# Fitting a helical minibinder to a Gemmobacter ABM domain protein

The surface this binder covers is largely hydrophobic. It runs from the target's leucine- and methionine-rich N-terminal segment across short helices to an exposed strand, with a polar patch at one end. The target is an ABM domain-containing protein from Gemmobacter, and the binder is a 94-residue, three-helix miniprotein.

Target sequence: MTILKAILGSMLLMAPADAMAGNGGGAPGGVLELVRFRLVAGHDEGVFLAAAKGTEGLLAAQAGFVSRRLVSDGKGGWLDMVEWSSLDAAQRGAEQVMAEAAFAPFMAMIDPASVQMEHLPIRWQMGD

Starting binder: EEEKLLKDLEEIKEEQENIYKEKDRKKKMKELIKKVKKVKKKFEKFKKKQFKEYKKKIKKNGEDASIMAFYIANTIATLQDLINYLEEEIKKLQ

Here is the predicted structure of the unmutated complex.
Amino acid sequence: MTILKAILGSMLLMAPADAMAGNGGGAPGGVLELVRFRLVAGHDEGVFLAAAKGTEGLLAAQAGFVSRRLVSDGKGGWLDMVEWSSLDAAQRGAEQVMAEAAFAPFMAMIDPASVQMEHLPIRWQMGD
Amino acid sequence: EEEKLLKDLEEIKEEQENIYKEKDRKKKMKELIKKVKKVKKKFEKFKKKQFKEYKKKIKKNGEDASIMAFYIANTIATLQDLINYLEEEIKKLQ
Repeated sequence: MTILKAILGSMLLMAPADAMAGNGGGAPGGVLELVRFRLVAGHDEGVFLAAAKGTEGLLAAQAGFVSRRLVSDGKGGWLDMVEWSSLDAAQRGAEQVMAEAAFAPFMAMIDPASVQMEHLPIRWQMGD
Repeated sequence: EEEKLLKDLEEIKEEQENIYKEKDRKKKMKELIKKVKKVKKKFEKFKKKQFKEYKKKIKKNGEDASIMAFYIANTIATLQDLINYLEEEIKKLQ
């Protein structure tokens, strides 16, 4: 586990150097991290939301963190949406918070088979 | 199986770091995309296999199963990030 984590972090944080150089001129470098999942059966949503809120300080402390929304579809599907200032920030931030003990109660309520993650470059945005 | 997957990741990293030294960069990028897609599929299969075992443990030790699932999901996402990056770089070479 620890060896796999170390190798993955080293490999990919070096890989996107050209992407971090701001290709595309004035376009924002921000990304949305989307983590889709379902909960383990029998968990109370209020308890889950409390555990999710318990991770607030960990996310806010990460370099490049911009914002986070945890949403659901009313059918048992959940989406944790995190905006990061860059892909590198998203990748480093995700790896760091997954290792933190305070993140564990949140992860423990999530069905491990259901977890899907992706990063989507922000191409345009508006609003406050 | 994990050791072979880690070797696959190390090979991808080395090829990515050296890709700008290649004479035919665009061709090498297309080849690397194919390799990354193949390795991503290996991780997707590995995830399904690991979850089959972890599903029995989730009630007893959910933290460990969920942590592994998140690391695998992060790896799959990062391999997709590399695919997307290479595809964009190929467009710039047009």

Binder helix 3 makes most of the contacts, helix 1 follows the target's N-terminal segment, and helix 2 lies by target P112 to V115. All structures and binding changes here are computed, not measured in the lab. Mutations are always in the binder, and each candidate is built on and compared with the current lead, initially the starting design.

## K59L/M68E

K59 in helix 2 has no steady partner, while M68 in helix 3 rests on target M1. The pair seems not to matter for predicted binding and is set aside. L59 stays free and E68 lies against target L4, so methionine appears dispensable here.

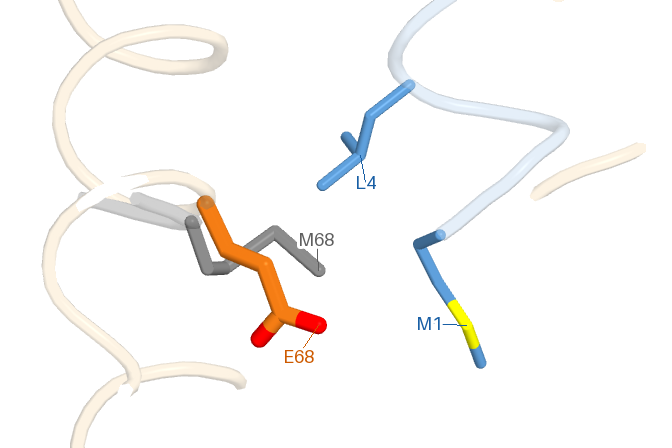
M68E beside target M1 and L4, with the old side chain gray, the new one orange and target residues blue. Only one of the repeated predictions is pictured each time, with dashes for its possible hydrogen bonds; the text counts only contacts that most of the models share.

## I58L/D81Q

I58 in helix 2 touches target P112. D81 in helix 3 sits against target L87 and H119 and hydrogen-bonds to Q91 and H119. This variant shows a large predicted loss in affinity. L58 leaves the proline, and Q81 keeps only target H119, bonding to its backbone. The longer, neutral amide probably cannot reproduce aspartate's polar network, though I58L may share the blame.

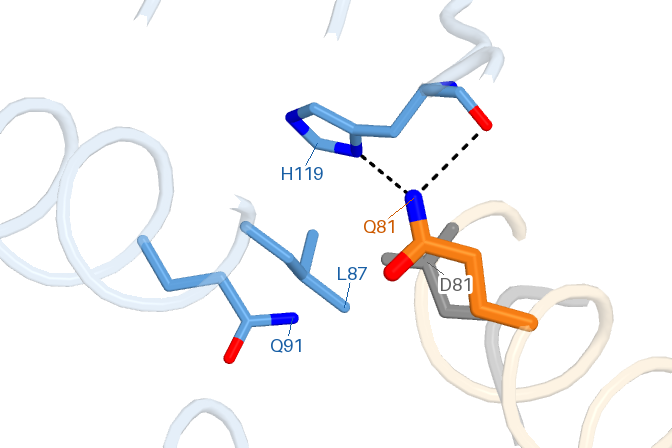
D81Q with target L87, Q91 and H119.

## E10R/K13Y

In helix 1, E10 grazes target I7 and K13 hydrogen-bonds to the backbone of target S10. Should the binder carry both mutations, its affinity is expected to hold steady. R10 finds no partner and Y13 only brushes target L12 and L13, suggesting that the lysine's bond is worth little.

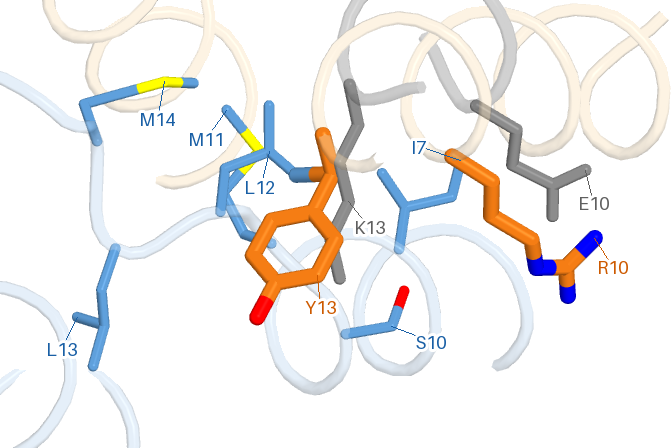
K13Y and E10R near target I7 and S10 through M14.

## K13T/F51Y

This candidate replaces K13, bonded to target S10, and helix 2's F51, which covers target P112 and A113. Predicted binding seems indifferent. T13 skims target M11 and L13, while Y51 keeps A113 but loses P112. Partial coverage by the ring is apparently enough.

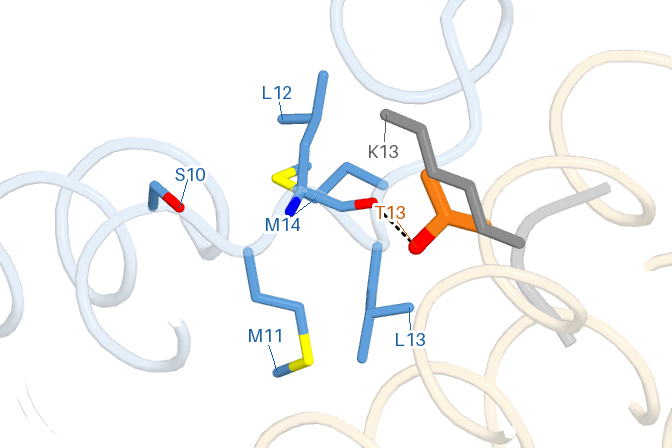
K13T alongside target S10 through M14.

## L6M/F70K

L6 in helix 1 contacts target L4 and I7, and F70 in helix 3 nestles among target M98, M107, I110 and V115. The variant comes out with a predicted loss in affinity. M6 retains only I7, and K70 only the methionines. Trading an aromatic ring for a charged chain in a greasy pocket is the likelier cause, although the mutations are not separated.

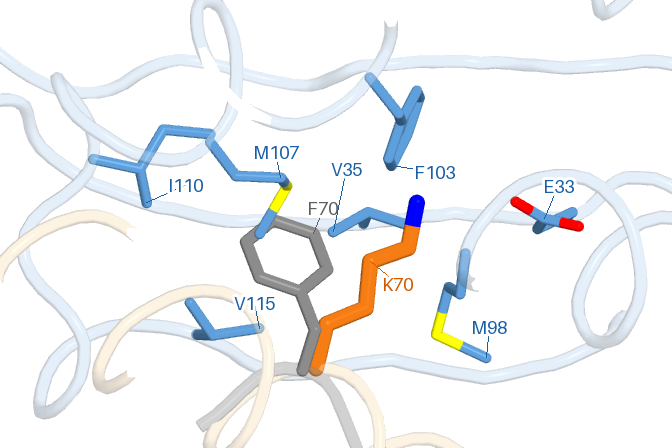
F70K among target residues including M98, M107, I110 and V115.

## K47R/S66M/K92N

K47 in helix 2 hydrogen-bonds to the backbone of target V115. In helix 3, S66 bonds to the backbone of target M107 and I110, and K92 is free. With these mutations, affinity is expected to fall sharply. R47 preserves its bond and N92 touches nothing, which points toward S66M. Methionine reaches target A108, I110 and P112, but cannot replace the hydroxyl's hydrogen bonds.

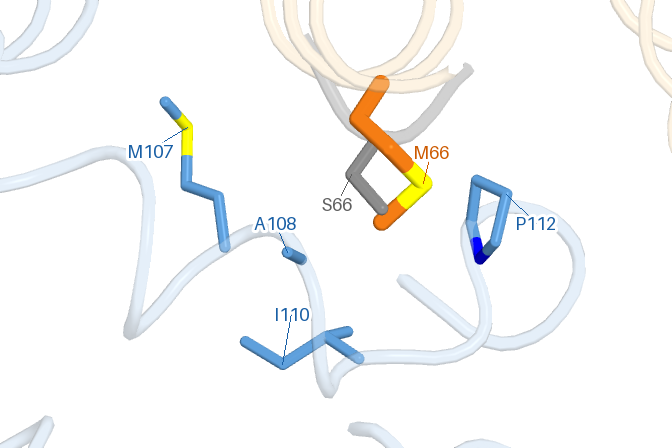
S66M with target M107, A108, I110 and P112.

## K13E/N74G/K92N

Here K13, bonded to target S10, changes along with the free K92 and helix 3's N74, which lies on target M98 and M117. The trio seems to have no bearing on predicted binding. E13 and G74 keep only faint contact with target S10 and M117 respectively, and N92 has none. The asparagine at 74 evidently contributes little.

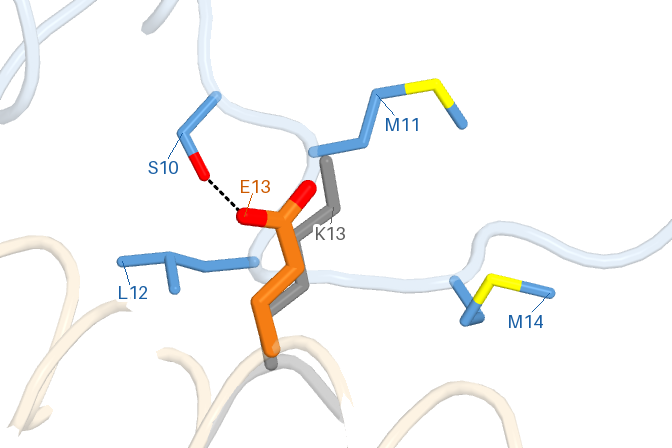
K13E near target S10, M11, L12 and M14.

## L9I/E89G

L9 in helix 1 leans on target M11, and E89 in helix 3 sits near the like charge of target D18. The computed result is no change in affinity. I9 keeps the methionine contact and G89 removes the charge pairing, so any repulsion there is probably weak.

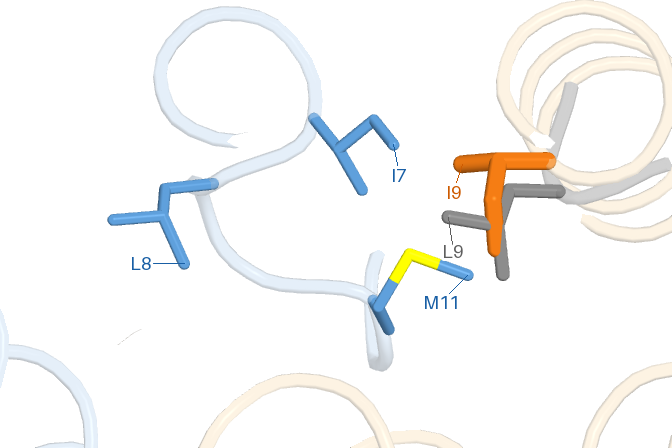
L9I beside target I7, L8 and M11.

## K13I/I67L/T75Y

K13 bonds to target S10, while helix 3's I67 and T75 touch target M107 and L8 respectively. If all three change, predicted affinity stays level. I13 meets target S10 and M14, and L67 adds target M98. Y75 spreads over target L4, I7 and L8, bonding to the backbone of both leucines. The contacts do not explain why this richer interface brings no gain.

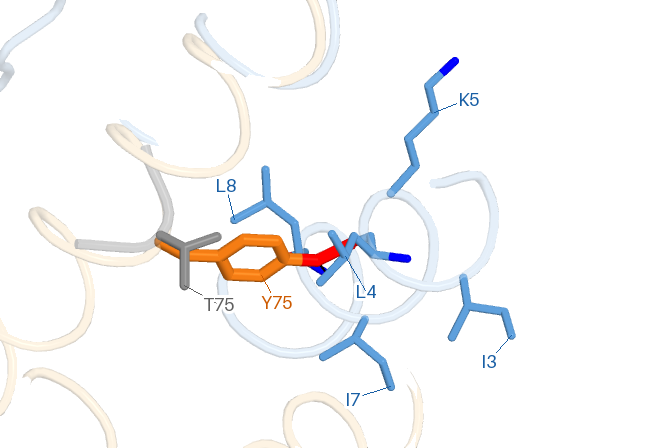
T75Y with target I3, L4, K5, I7 and L8.

## K47M/E89L

K47 supplies the bond to target V115, and E89 neighbors target D18. Replacing both seems to leave modelled binding as it is. L89 has no partner, while M47 lies against V115, where nonpolar contact may compensate for the lost hydrogen bond.

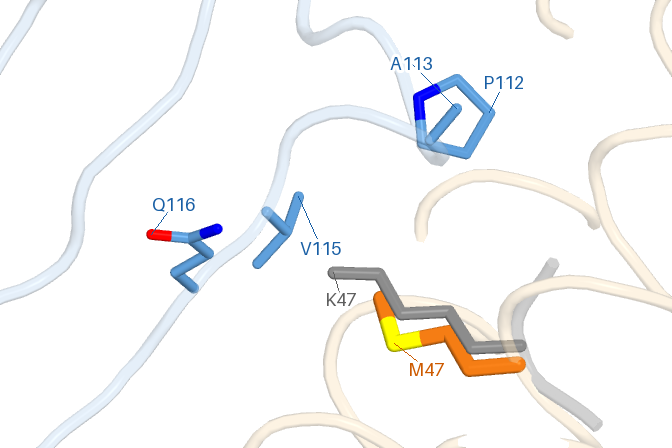
K47M beside target P112, A113, V115 and Q116.

## E10K/K47A/A77E

E10 skims target I7, K47 bonds to target V115, and helix 3's A77 sits on target M117. The variant shows a steep drop in predicted affinity. K10 and A47 make no steady contact, while E77 extends along target M117 to H119 and bonds to the H119 backbone. A bulky carboxylate may be costly so close to the strand and to the binder's own D81, but emptying position 47 could also contribute.

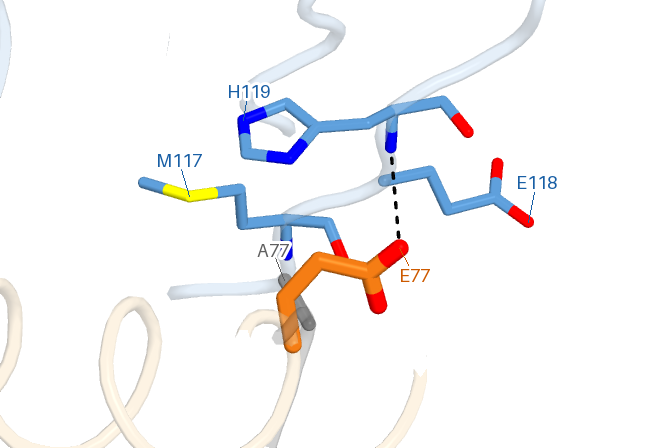
A77E against target M117, E118 and H119.

## E10K/F51H/N74R

E10 lightly touches target I7, F51 covers target P112 and A113, and N74 meets target M98 and M117. Should the binder take these mutations, its affinity is expected to stay much the same. K10 is free and H51 keeps A113. R74 adds target A94 and a bond to the backbone of target Q91. Position 74 thus seems permissive, accepting both glycine and arginine. All candidates so far leave the starting design as the current lead.

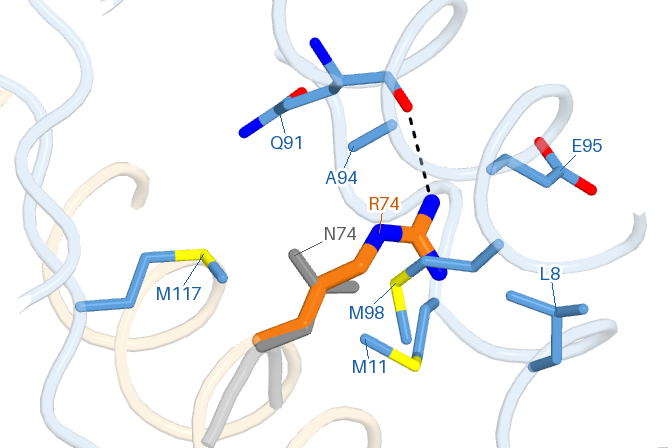
N74R with target residues including Q91, A94, M98 and M117.

## K55V/A69G/T78N

K55 in helix 2 has no steady partner. In helix 3, A69 rests on target P112 and T78 grazes target Q91. The combination seems to help predicted binding, and it becomes the current lead.

The binder shifts on the target. V55 now contacts target P112, G69 only brushes P112 and V115, and N78 meets target M11 and Q91. Binder A65 leaves the proline, and S66 loses its bond to target I110. Valine suits a nonpolar proline ring and glycine may make room for the shift, but no single mutation can take the credit.

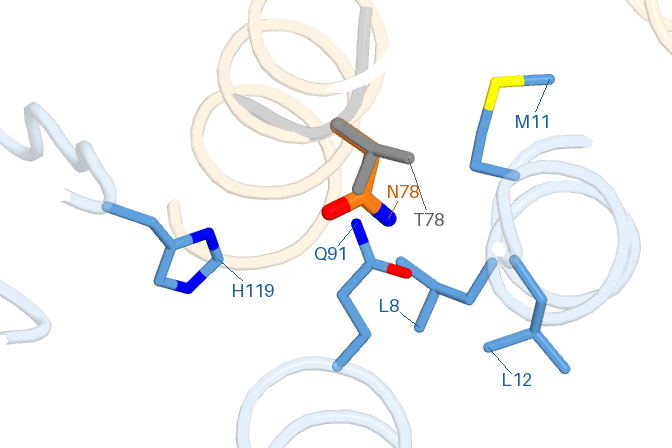
T78N with target L8, M11, L12, Q91 and H119.

## K52A/M68E

K52 in helix 2 skims target A113, and M68 now lies on target L4. This variant yields a predicted gain in affinity and takes over as the current lead. A52 and E68 make only glancing contact, with target A113 and M1 respectively. However, binder F46 gains target L4 and binder Y54 gains target M1, so the target's N-terminus may settle better against helix 2. M68E gave no gain in its earlier pairing, so the benefit may depend on K52A or on the shifted pose.

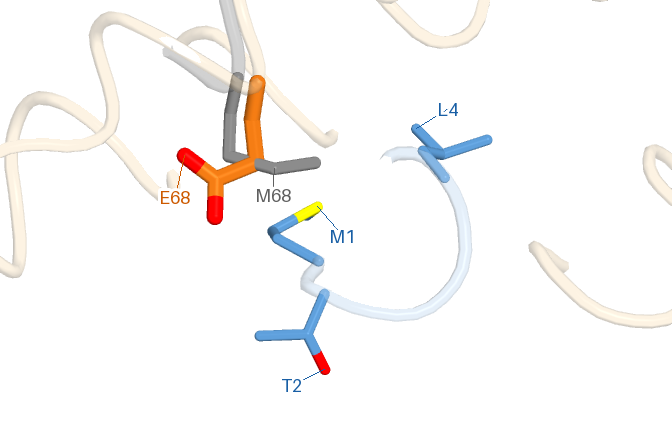
M68E near target M1, T2 and L4.

## E68Q/A73L/D81M

In helix 3, E68 brushes target M1, A73 sits on target V115, and D81 bonds to target Q91 and H119. With all three replaced, affinity is expected to fall a long way. The complex has no reliable modelled arrangement, so new contacts cannot be read. Methionine cannot make aspartate's hydrogen bonds, and leucine may crowd the target, but neither explanation is tested alone.

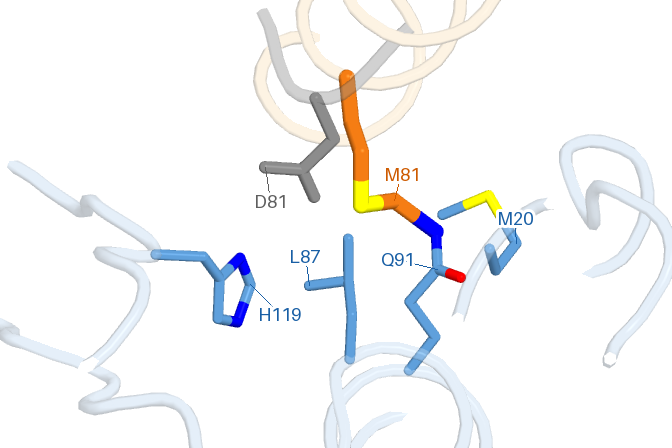
D81M with target M20, L87, Q91 and H119.

## E17K/I67V

E17 in helix 1 touches target M14, and I67 touches target M107. These mutations seem immaterial to predicted binding. K17 loses its partner while V67 keeps M107, which a smaller branched side chain apparently covers well enough.

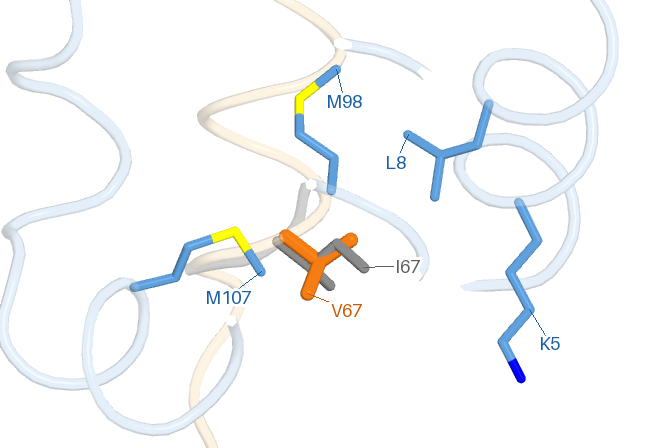
I67V with target K5, L8, M98 and M107.

## K13Y/Y20F/K59D

In the current lead, K13 lies on target M11, helix 1's Y20 grazes target P16, and K59 grazes target V40. The variant registers a loss in computed affinity. Y13 keeps M11 and bonds to the backbone of target I7, F20 meets target M14, and D59 is free. Meanwhile binder F46 and Y54 lose the target's N-terminus, and S66 loses its bond to target M107. These indirect losses may outweigh the gains. K13Y was tolerated earlier, so tyrosine itself need not be responsible.

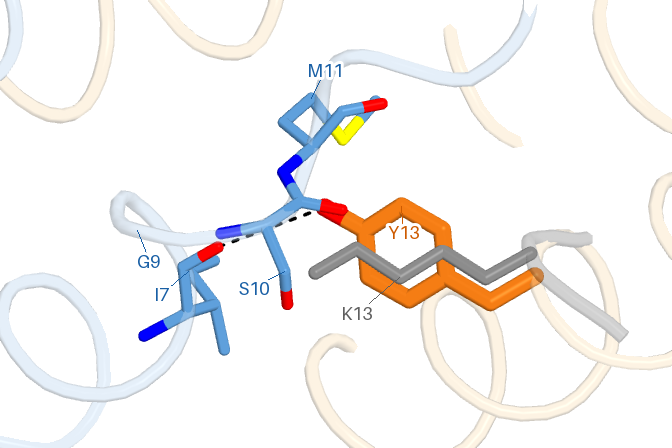
K13Y beside target I7, G9, S10 and M11.

## I12V/E17K/I67V

I12 in helix 1 has no steady target contact, whereas E17 and I67 touch target M14 and M107. Should the binder carry this set, predicted affinity holds. V12 and K17 are free and V67 stays on M107, so trimming position 12 appears harmless.

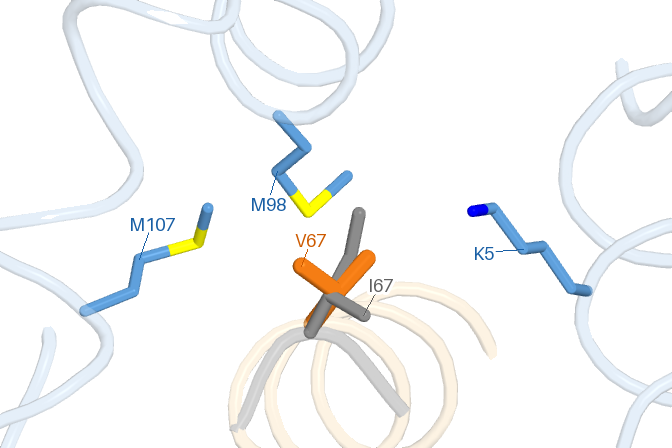
I67V near target K5, M98 and M107.

## E17K/K26E/I67V

K26 in helix 2 lacks a target partner and changes together with E17 and I67, the neighbors of target M14 and M107. Modelled binding again seems unaffected. V67 keeps its contact, and neither K17 nor E26 engages the target, which probably explains why the charge reversals pass unnoticed.

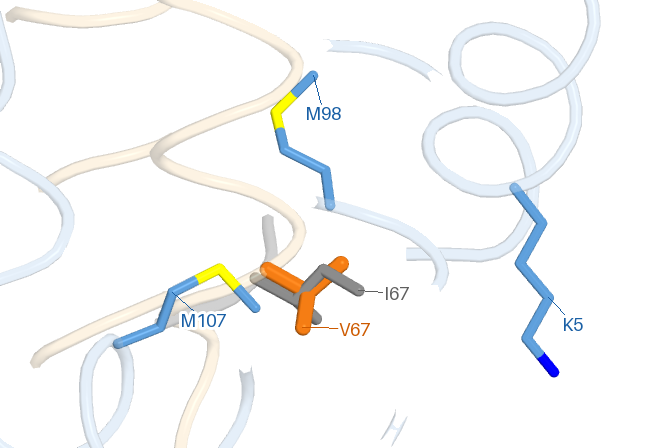
I67V alongside target K5, M98 and M107.

## The resulting design

The best design overall carries K52A/K55V/M68E/A69G/T78N. It is predicted to bind better than the start, with a confidently modelled interface in which S66 again bonds to both target M107 and I110.

Final binder: EEEKLLKDLEEIKEEQENIYKEKDRKKKMKELIKKVKKVKKKFEKFKKKQFAEYVKKIKKNGEDASIEGFYIANTIANLQDLINYLEEEIKKLQ

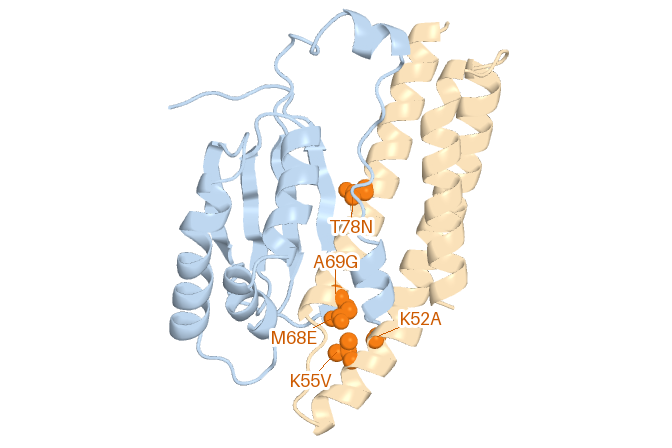
The final complex, with the target pale blue, the binder pale orange and side chains that differ from the start as orange spheres.

## What this target wants

The predictions favor keeping helix 3's central contacts: a small hydroxyl at 66 for the backbone of target M107 and I110, an aromatic at 70 for the pocket by target M98 and V115, and aspartate at 81 for target Q91 and H119. Alanines at 73 and 77 appear to suit the close approach to target V115 and M117. These preferences are inferred from mutations made in groups.

On helix 2, they favor a long side chain at 47 that reaches target V115, and the aromatics F46 and Y54 against target L4 and M1. V55 on target P112 is favored together with G69 and N78, as is A52 together with E68. Binder positions 10, 17, 74 and 89 look permissive, and 67 accepts any of the branched aliphatic residues.

The changes to avoid are charge at 70, bulk at 66, 73 or 77, and loss of the carboxylate at 81. Extra contacts alone do not reliably raise predicted affinity, particularly when established ones are lost along the way.